Target, carboxypeptidase regulatory-like domain protein: MAKTWLFAALLAFAFVGGCLNQEVSSEKGFLEGKVTIGPICPVERPDVPCPVPPEAYEARKVLVYAADKTNLVAEVHIDNSTGMYQTQLSPGVYVVDVTHSGVGGARSLPAQVTVESNKTVILDIDVDTGIR

Starting nanobody, numbered sequentially along its chain: QVQLVESGGGLVQAGGSLRLSCAASRSISSINTVGWYRQAPGKQRELVADISMLDRTDYADSVKGRFTIARDNAKNTAYLQMNSLKPEDTAVYYCNAYDSQSDDGDLWGQGTQVTVSS

Here is the predicted structure of the unmutated complex.
Amino acid sequence: MAKTWLFAALLAFAFVGGCLNQEVSSEKGFLEGKVTIGPICPVERPDVPCPVPPEAYEARKVLVYAADKTNLVAEVHIDNSTGMYQTQLSPGVYVVDVTHSGVGGARSLPAQVTVESNKTVILDIDVDTGIR
Amino acid sequence: QVQLVESGGGLVQAGGSLRLSCAASRSISSINTVGWYRQAPGKQRELVADISMLDRTDYADSVKGRFTIARDNAKNTAYLQMNSLKPEDTAVYYCNAYDSQSDDGDLWGQGTQVTVSS
């Protein structure tokens, strides 16, 4: 009787730790893309570069909501040198947005994406600053 | 082929109210934004209000505090409640849906006339 309980408890512990844990054993997919931010200068000239300052990327994050639109499952930092972002997500449907700073926005967001196991969804984001 | 059908326009006295409806032929729950634009005679079409997939709203400055946008995903319908109407609100109001994940992009209704008499 006591040995049977101990085996059941071990199996239950292993079951909880191994089979139901989505953190390690789940086959996650990826969401990634490039964030472009512009215009930066009031007057754009083809021969005078106007690079995006790192602070523009740092002021923003990519927001990933579950399909219920209320559960924020990830806040993804944007690389301030490349504009790239990436995160792993369990398979499912998500709504992706970018933080609203009060200056500019991305018309393509919020957007629904579907993440599949071992696949990458690419979602590029263009933030229009409204500077003209 | 997605269809947007506006209703609820008409003639109203200044200070009055109207409620516009925009019924979609398919689900709007995954569409980036749904909203209204308006075009007065001799003017360019302008945004009045929109509502995002996450229920964030945006309003033109000229209508803030008077107009309210809402959506009902179960009915595939967006609503514009227009209160304290002014003669300068006179225009054709067009329902718009923007779907960045389809080839169609912007989808437009045929428009409904709103006329506000002084």

All structures and changes in binding described here come from computation, not from measurement.

## Variant 1: D106R

D106R reverses the charge of the binder's Asp106, a CDR3 residue that forms a salt bridge with target Arg107. The predicted binding call for D106R against the target is a large loss. The variant has no reliable bound pose. The likely cause is electrostatic, since an attractive pair gives way to neighbouring positive charges. The starting design remains the running best.

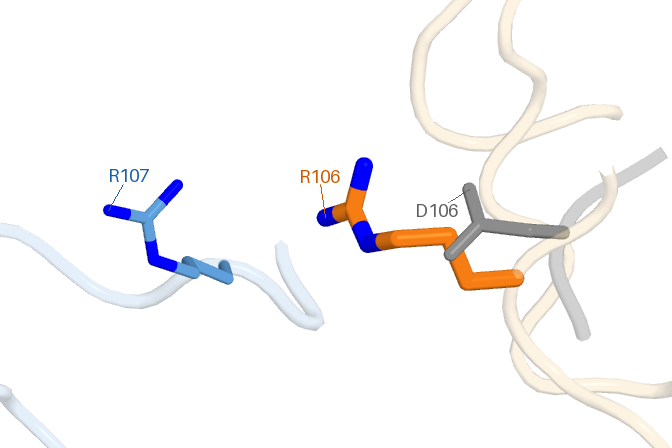
D106R beside target Arg107, with the old side chain gray, the new one orange and target residues blue, as in all close-ups. Here and below, any dashes link polar atoms that lie close in one sampled model; the text counts only contacts that most of the models share.

## Variant 2: M53F

In CDR2, M53F replaces a methionine that lies against target Val95, Pro110, Ala111 and Gln112 and hydrogen-bonds through its backbone to Lys69. Judged against the running best, the M53F variant's predicted hold on the target is much looser. No dependable complex emerges. Both residues are hydrophobic, but methionine can bend to follow an uneven surface, whereas a rigid aromatic ring probably cannot fit the same space.

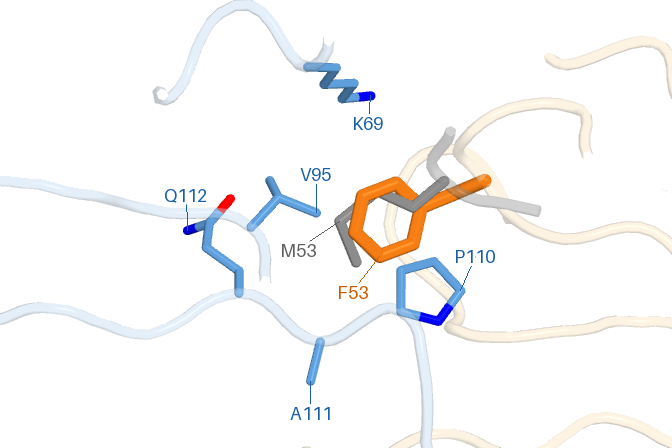
M53F with target Lys69, Val95, Pro110, Ala111 and Gln112.

## Variant 3: N32I

The binder's Asn32, in CDR1, hydrogen-bonds to the backbone of target Ser108 and Pro110, and N32I makes it nonpolar. The computed effect of N32I on binding, judged against the running best, is a large reduction. The variant cannot be placed on the target with confidence. Isoleucine is similar in size but lacks the amide, so it would leave the backbone of this target loop without its polar partner.

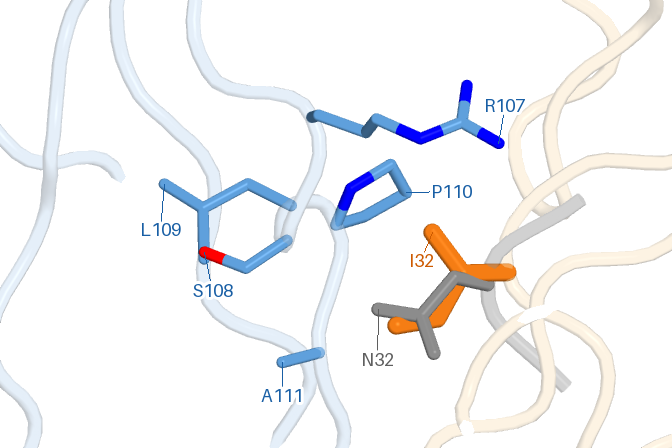
N32I next to the target stretch from Arg107 to Ala111.

## Variant 4: S52I

S52I enlarges Ser52, a CDR2 residue that rests against target Pro110. Against the target, the S52I variant is predicted to perform far worse than the running best. Its binding geometry is unresolved. A hydrophobic group can suit a proline ring, but there is probably too little room here for branched isoleucine.

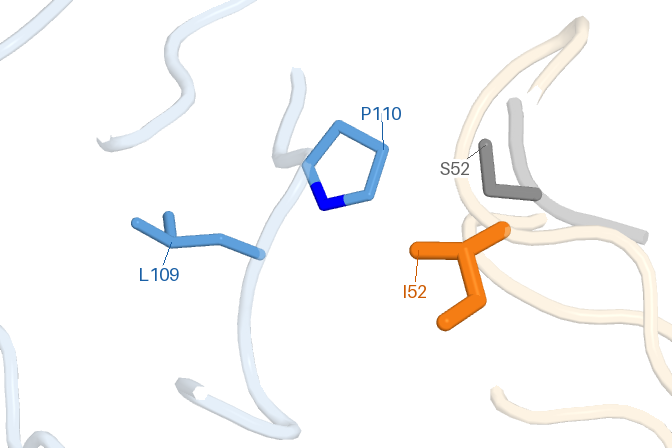
S52I, overlaid on the earlier design's pose, with target Leu109 and Pro110.

## Variant 5: R56K

R56K keeps the positive charge of CDR2's Arg56, which forms a salt bridge with target Asp97 and both hydrogen-bonds to and lies against His100. The predicted binding call for R56K is a loss. Lys56 retains none of these interactions and only grazes target Tyr65. Its single amino group apparently cannot stand in for the broad, flat guanidinium of arginine.

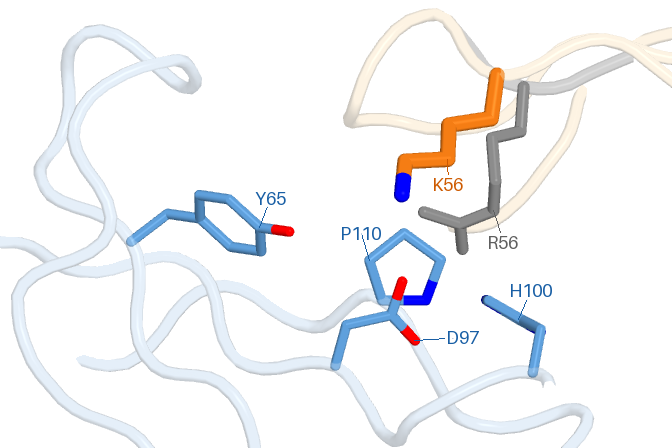
R56K with target Tyr65, Asp97, His100 and Pro110.

## Variant 6: S30N/R56T/S100T/G105P

This variant alters all three CDRs. Beforehand, the binder's Ser30 only brushes target Gln112, Arg56 engages Asp97 and His100, Ser100 sits against Ser108, and Gly105 has no persistent target contact. Judged against the running best, the variant's predicted hold on the target is firmer, and all four substitutions are carried forward.

Asn30 hydrogen-bonds to target Lys69 and Gln112 and also lies against Gln112. Thr100 keeps the contact with Ser108, while Thr56 and Pro105 make no lasting contact. The longer reach of asparagine may help, and proline may stiffen CDR3, but no substitution can be credited individually. The Asp97 salt bridge is evidently dispensable in this combination.

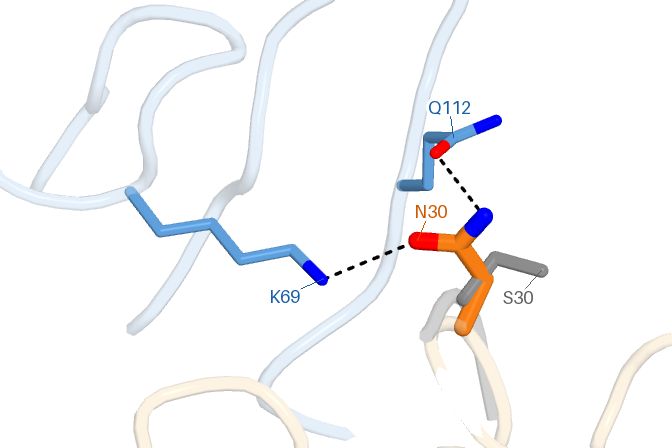
S30N with target Lys69 and Gln112.

## Variant 7: S52N

S52N puts a larger polar residue in place of the binder's Ser52, which touches target Pro110. The modelled effect on binding, judged against the running best, is a reduction. Asn52 still meets Pro110, but the hydrogen bond from binder Asn30 to target Gln112 disappears. With both a polar and a nonpolar replacement disfavoured, size is the likelier constraint, and the extra bulk may shift the binder.

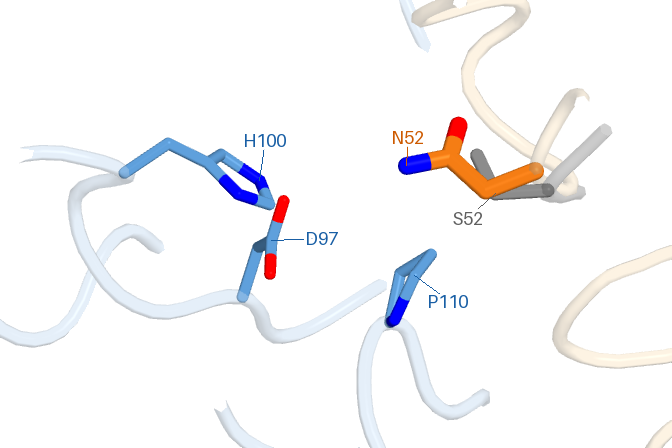
S52N with target Asp97, His100 and Pro110.

## Variant 8: S29W/N32F/M53V/Q101T

In CDR1, Ser29 makes a backbone hydrogen bond to target Lys69, and Asn32 bonds to the backbone of Ser108 and Pro110. Met53 in CDR2 covers target Val95, Pro110 and Ala111, while Gln101 in CDR3 has no stable contact. With all four replaced, the variant is predicted to perform far worse than the running best. It yields no trustworthy pose. Losing the Asn32 amide may be enough, given N32I, but the bulky tryptophan and shorter valine could also contribute, and the effects cannot be separated.

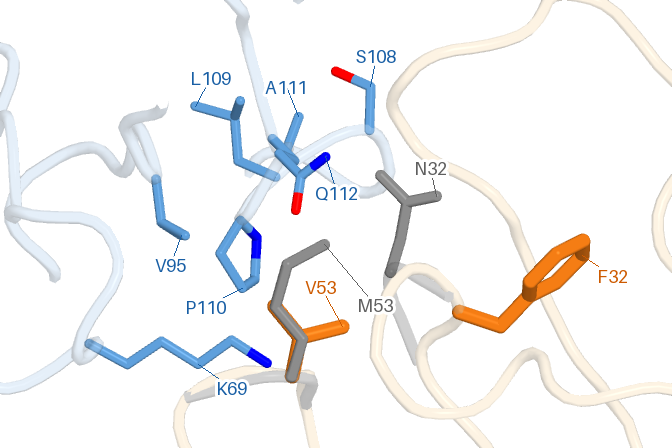
M53V and N32F, overlaid on the earlier design's pose, with target Lys69, Val95 and Ser108 to Gln112.

## Variant 9: N32R

N32R offers the backbone of target Ser108 and Pro110 a long, charged hydrogen-bond donor in place of the binder's Asn32. The predicted binding call is a large loss. No credible bound arrangement is found. Hydrogen-bonding ability alone seems insufficient: arginine is probably too long for the geometry that asparagine satisfies, and it brings positive charge near target Arg107.

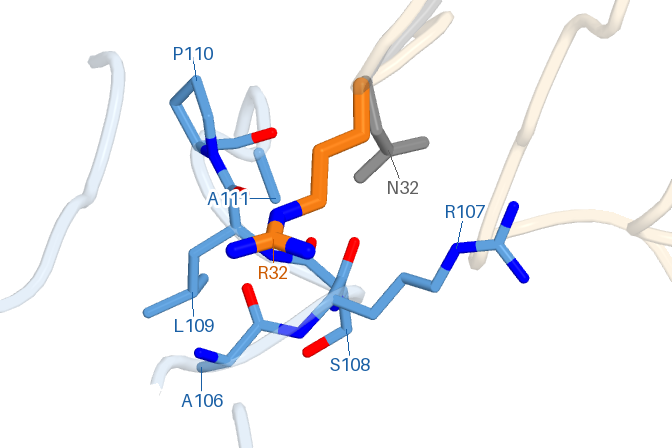
N32R, overlaid on the earlier design's pose, with target Ala106 to Ala111.

## Variant 10: S29V

S29V places a branched, nonpolar side chain on CDR1's Ser29, whose backbone hydrogen-bonds to target Lys69. Judged against the running best, the variant's computed hold on the target is much looser. Val29 keeps the backbone bond, and binder Tyr98 even gains a contact with target Ser108, so the contacts do not explain the result. Serine may favour a loop shape that valine disturbs.

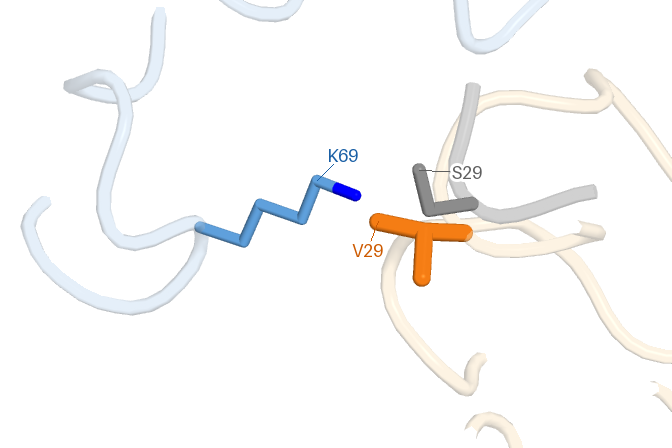
S29V with target Lys69.

## Variant 11: S102R

S102R adds a positive charge in CDR3 at Ser102, which has no steady contact with the target. Its predicted effect on binding, judged against the running best, is an improvement, and it is carried forward. Arg102 makes no steady contact either, so any benefit is presumably indirect, perhaps through the conformation or overall charge of this acidic binder loop.

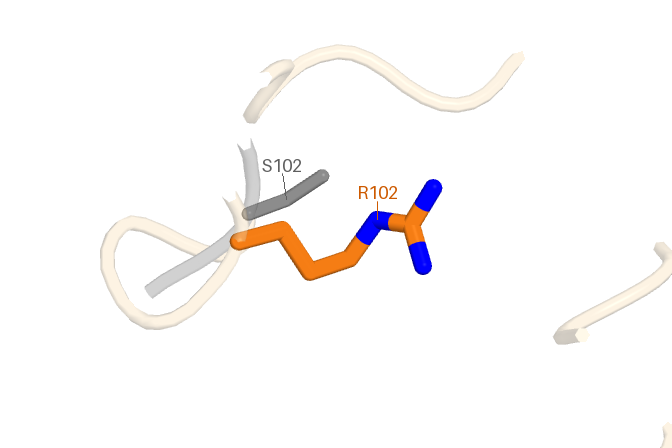
S102R, with no target residue close enough to be drawn.

## Variant 12: Y98L

Y98L removes the aromatic ring of CDR3's Tyr98, which lies against target Arg107. Against the target, the Y98L variant is predicted to perform far worse than the running best. Leu98 still touches Arg107, while binder Asn30 loses its hydrogen bond to target Gln112. An aromatic face can form a cation–π interaction with arginine and leucine cannot, which may explain why contact alone is not enough.

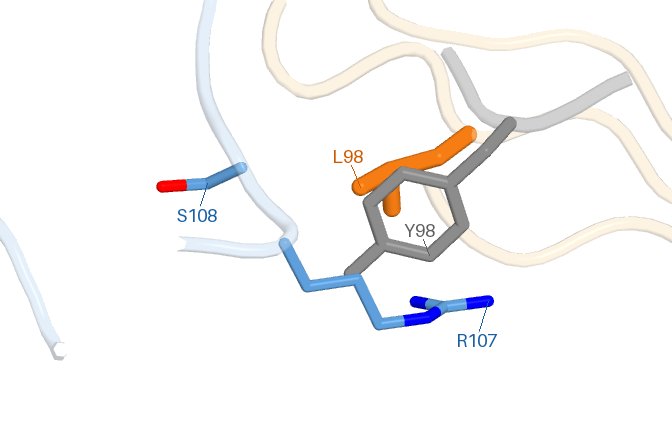
Y98L with target Arg107 and Ser108.

## Variant 13: N32R

N32R is now applied to the design carrying Arg102, in which Asn32 still bonds to the backbone of target Ser108 and Pro110. The computed binding call is a large loss. Once again there is no reliable pose, suggesting that the altered CDR3 does nothing to relieve arginine's mismatch at this site.

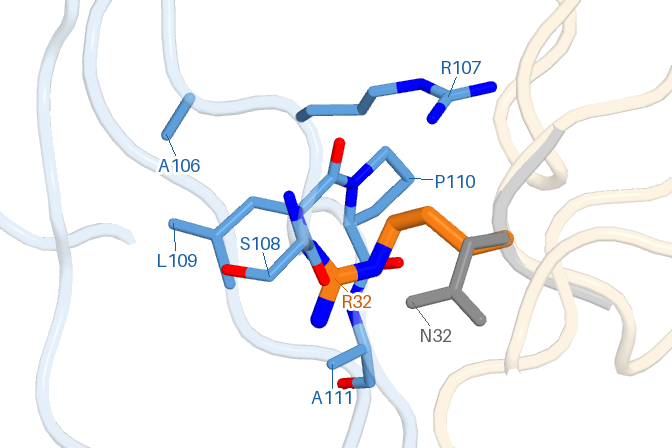
N32R in the Arg102 background, overlaid on the earlier design's pose, with target Ala106 to Ala111.

## Variant 14: T56K

T56K restores a positive charge to CDR2 at Thr56, which has no lasting target contact. Judged against the running best, the variant's predicted hold is looser. This happens even though Lys56 forms a salt bridge with target Asp97. Lysine is thus disfavoured here both with and without that bridge. An exposed ion pair may not repay the cost of desolvating and ordering a flexible side chain, although the contacts alone do not settle the cause.

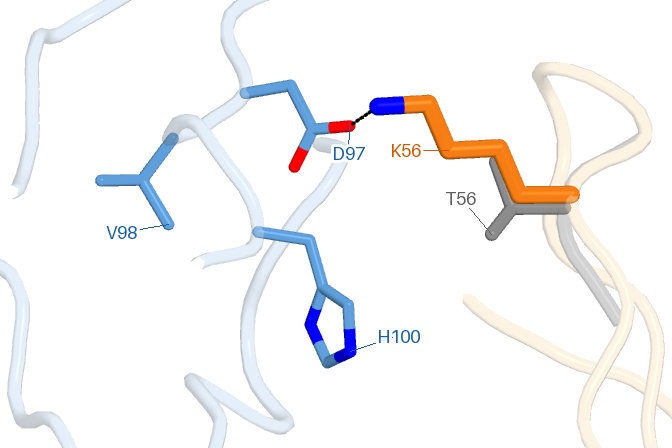
T56K with target Asp97, Val98 and His100.

## Variant 15: T33S

T33S removes a methyl group from CDR1's Thr33, which adjoins Asn32 but does not itself contact the target consistently. The modelled effect on binding, judged against the running best, is an improvement, and the substitution is kept. Ser33 also makes no steady contact, and the hydrogen bond from binder Asn30 to target Gln112 is lost, so the contacts do not account for the gain. The smaller residue may let CDR1 settle more favourably. The result also suggests that losing the Gln112 bond is not by itself what penalises S52N and Y98L.

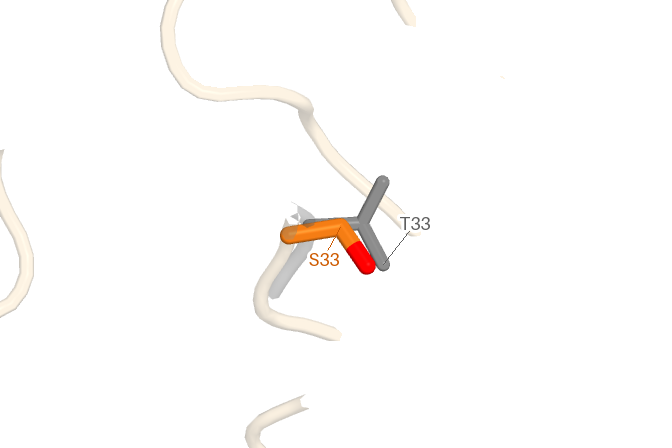
T33S, with no target residue near enough to be shown.

## Variant 16: N32M

N32M substitutes a flexible, nonpolar chain for the binder's Asn32, the partner of the target backbone at Ser108 and Pro110. The variant is predicted to perform far worse than the running best. Its position on the target remains uncertain. Flexibility apparently does not compensate for the missing amide, and the results at this position together point to a need for a short, polar side chain.

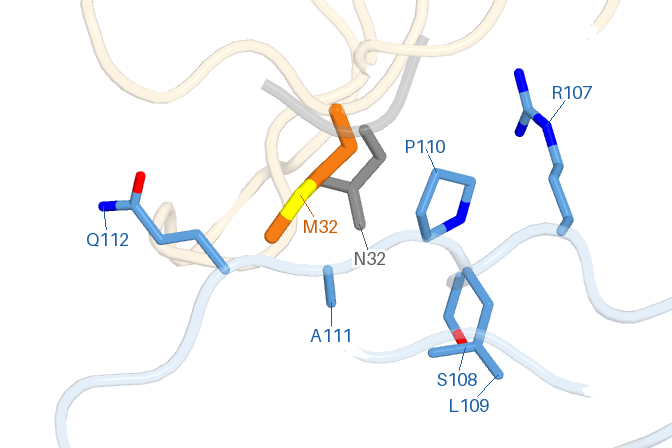
N32M, overlaid on the earlier design's pose, with target Arg107 to Gln112.

## Variant 17: S52I

S52I is applied to the design carrying Ser33, in which Ser52 still rests on target Pro110. The predicted binding call is a large loss. As in the starting background, no convincing complex forms. The intervening substitutions seem to have opened no additional room beside the proline.

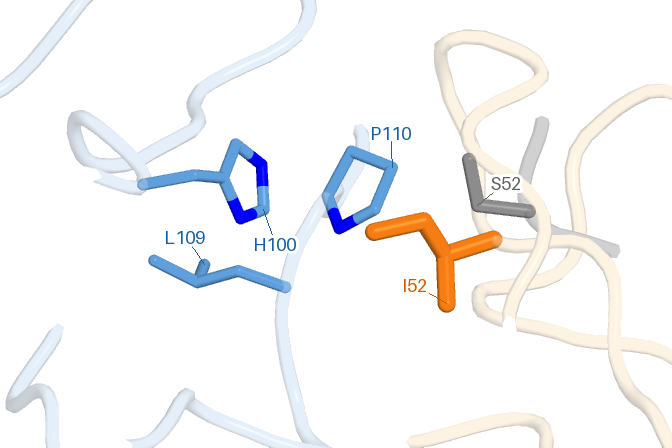
S52I in the Ser33 background, overlaid on the earlier design's pose, with target His100, Leu109 and Pro110.

## Overall best design

The best design is variant 15, which carries S30N/T33S/R56T/S100T/S102R/G105P. It is predicted to bind far better than the starting nanobody, and its modelled interface is of moderate confidence.

Final sequence: QVQLVESGGGLVQAGGSLRLSCAASRSISNINSVGWYRQAPGKQRELVADISMLDTTDYADSVKGRFTIARDNAKNTAYLQMNSLKPEDTAVYYCNAYDTQRDDPDLWGQGTQVTVSS

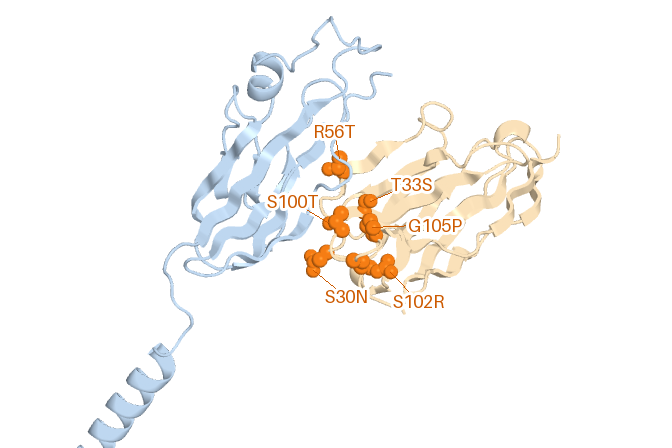
The final complex, with the target pale blue, the binder pale orange and side chains that differ from the start as orange spheres.

## What the predictions favour

The interface centres on the target loop from Arg107 to Pro110. At Arg107, the predictions favour an acidic partner at binder position 106 and an aromatic ring at 98, with further hydrogen bonds from framework Tyr37 and CDR3 Asn96. The backbone of target Ser108 and Pro110 calls for the compact amide of Asn32, and binder Thr100 also rests on Ser108.

Around target Pro110, the preference is for a small residue at binder position 52 and a flexible hydrophobic one, methionine, at 53. Binder Leu54 extends this patch across target Tyr65, Lys69, Val95, Asp97 and Pro110, although it, Tyr37 and Asn96 remain untested. Target Lys69 also hydrogen-bonds to the backbone of binder Ser29 and to Asn30, which lies against Gln112. Away from direct contact, Ser33 and Arg102 each improve predicted binding.

The predictions argue against nonpolar or long residues at binder position 32, added bulk at 52, phenylalanine at 53, valine at 29, leucine at 98 and a positive charge at 106. They also disfavour lysine at 56, even when it pairs with target Asp97.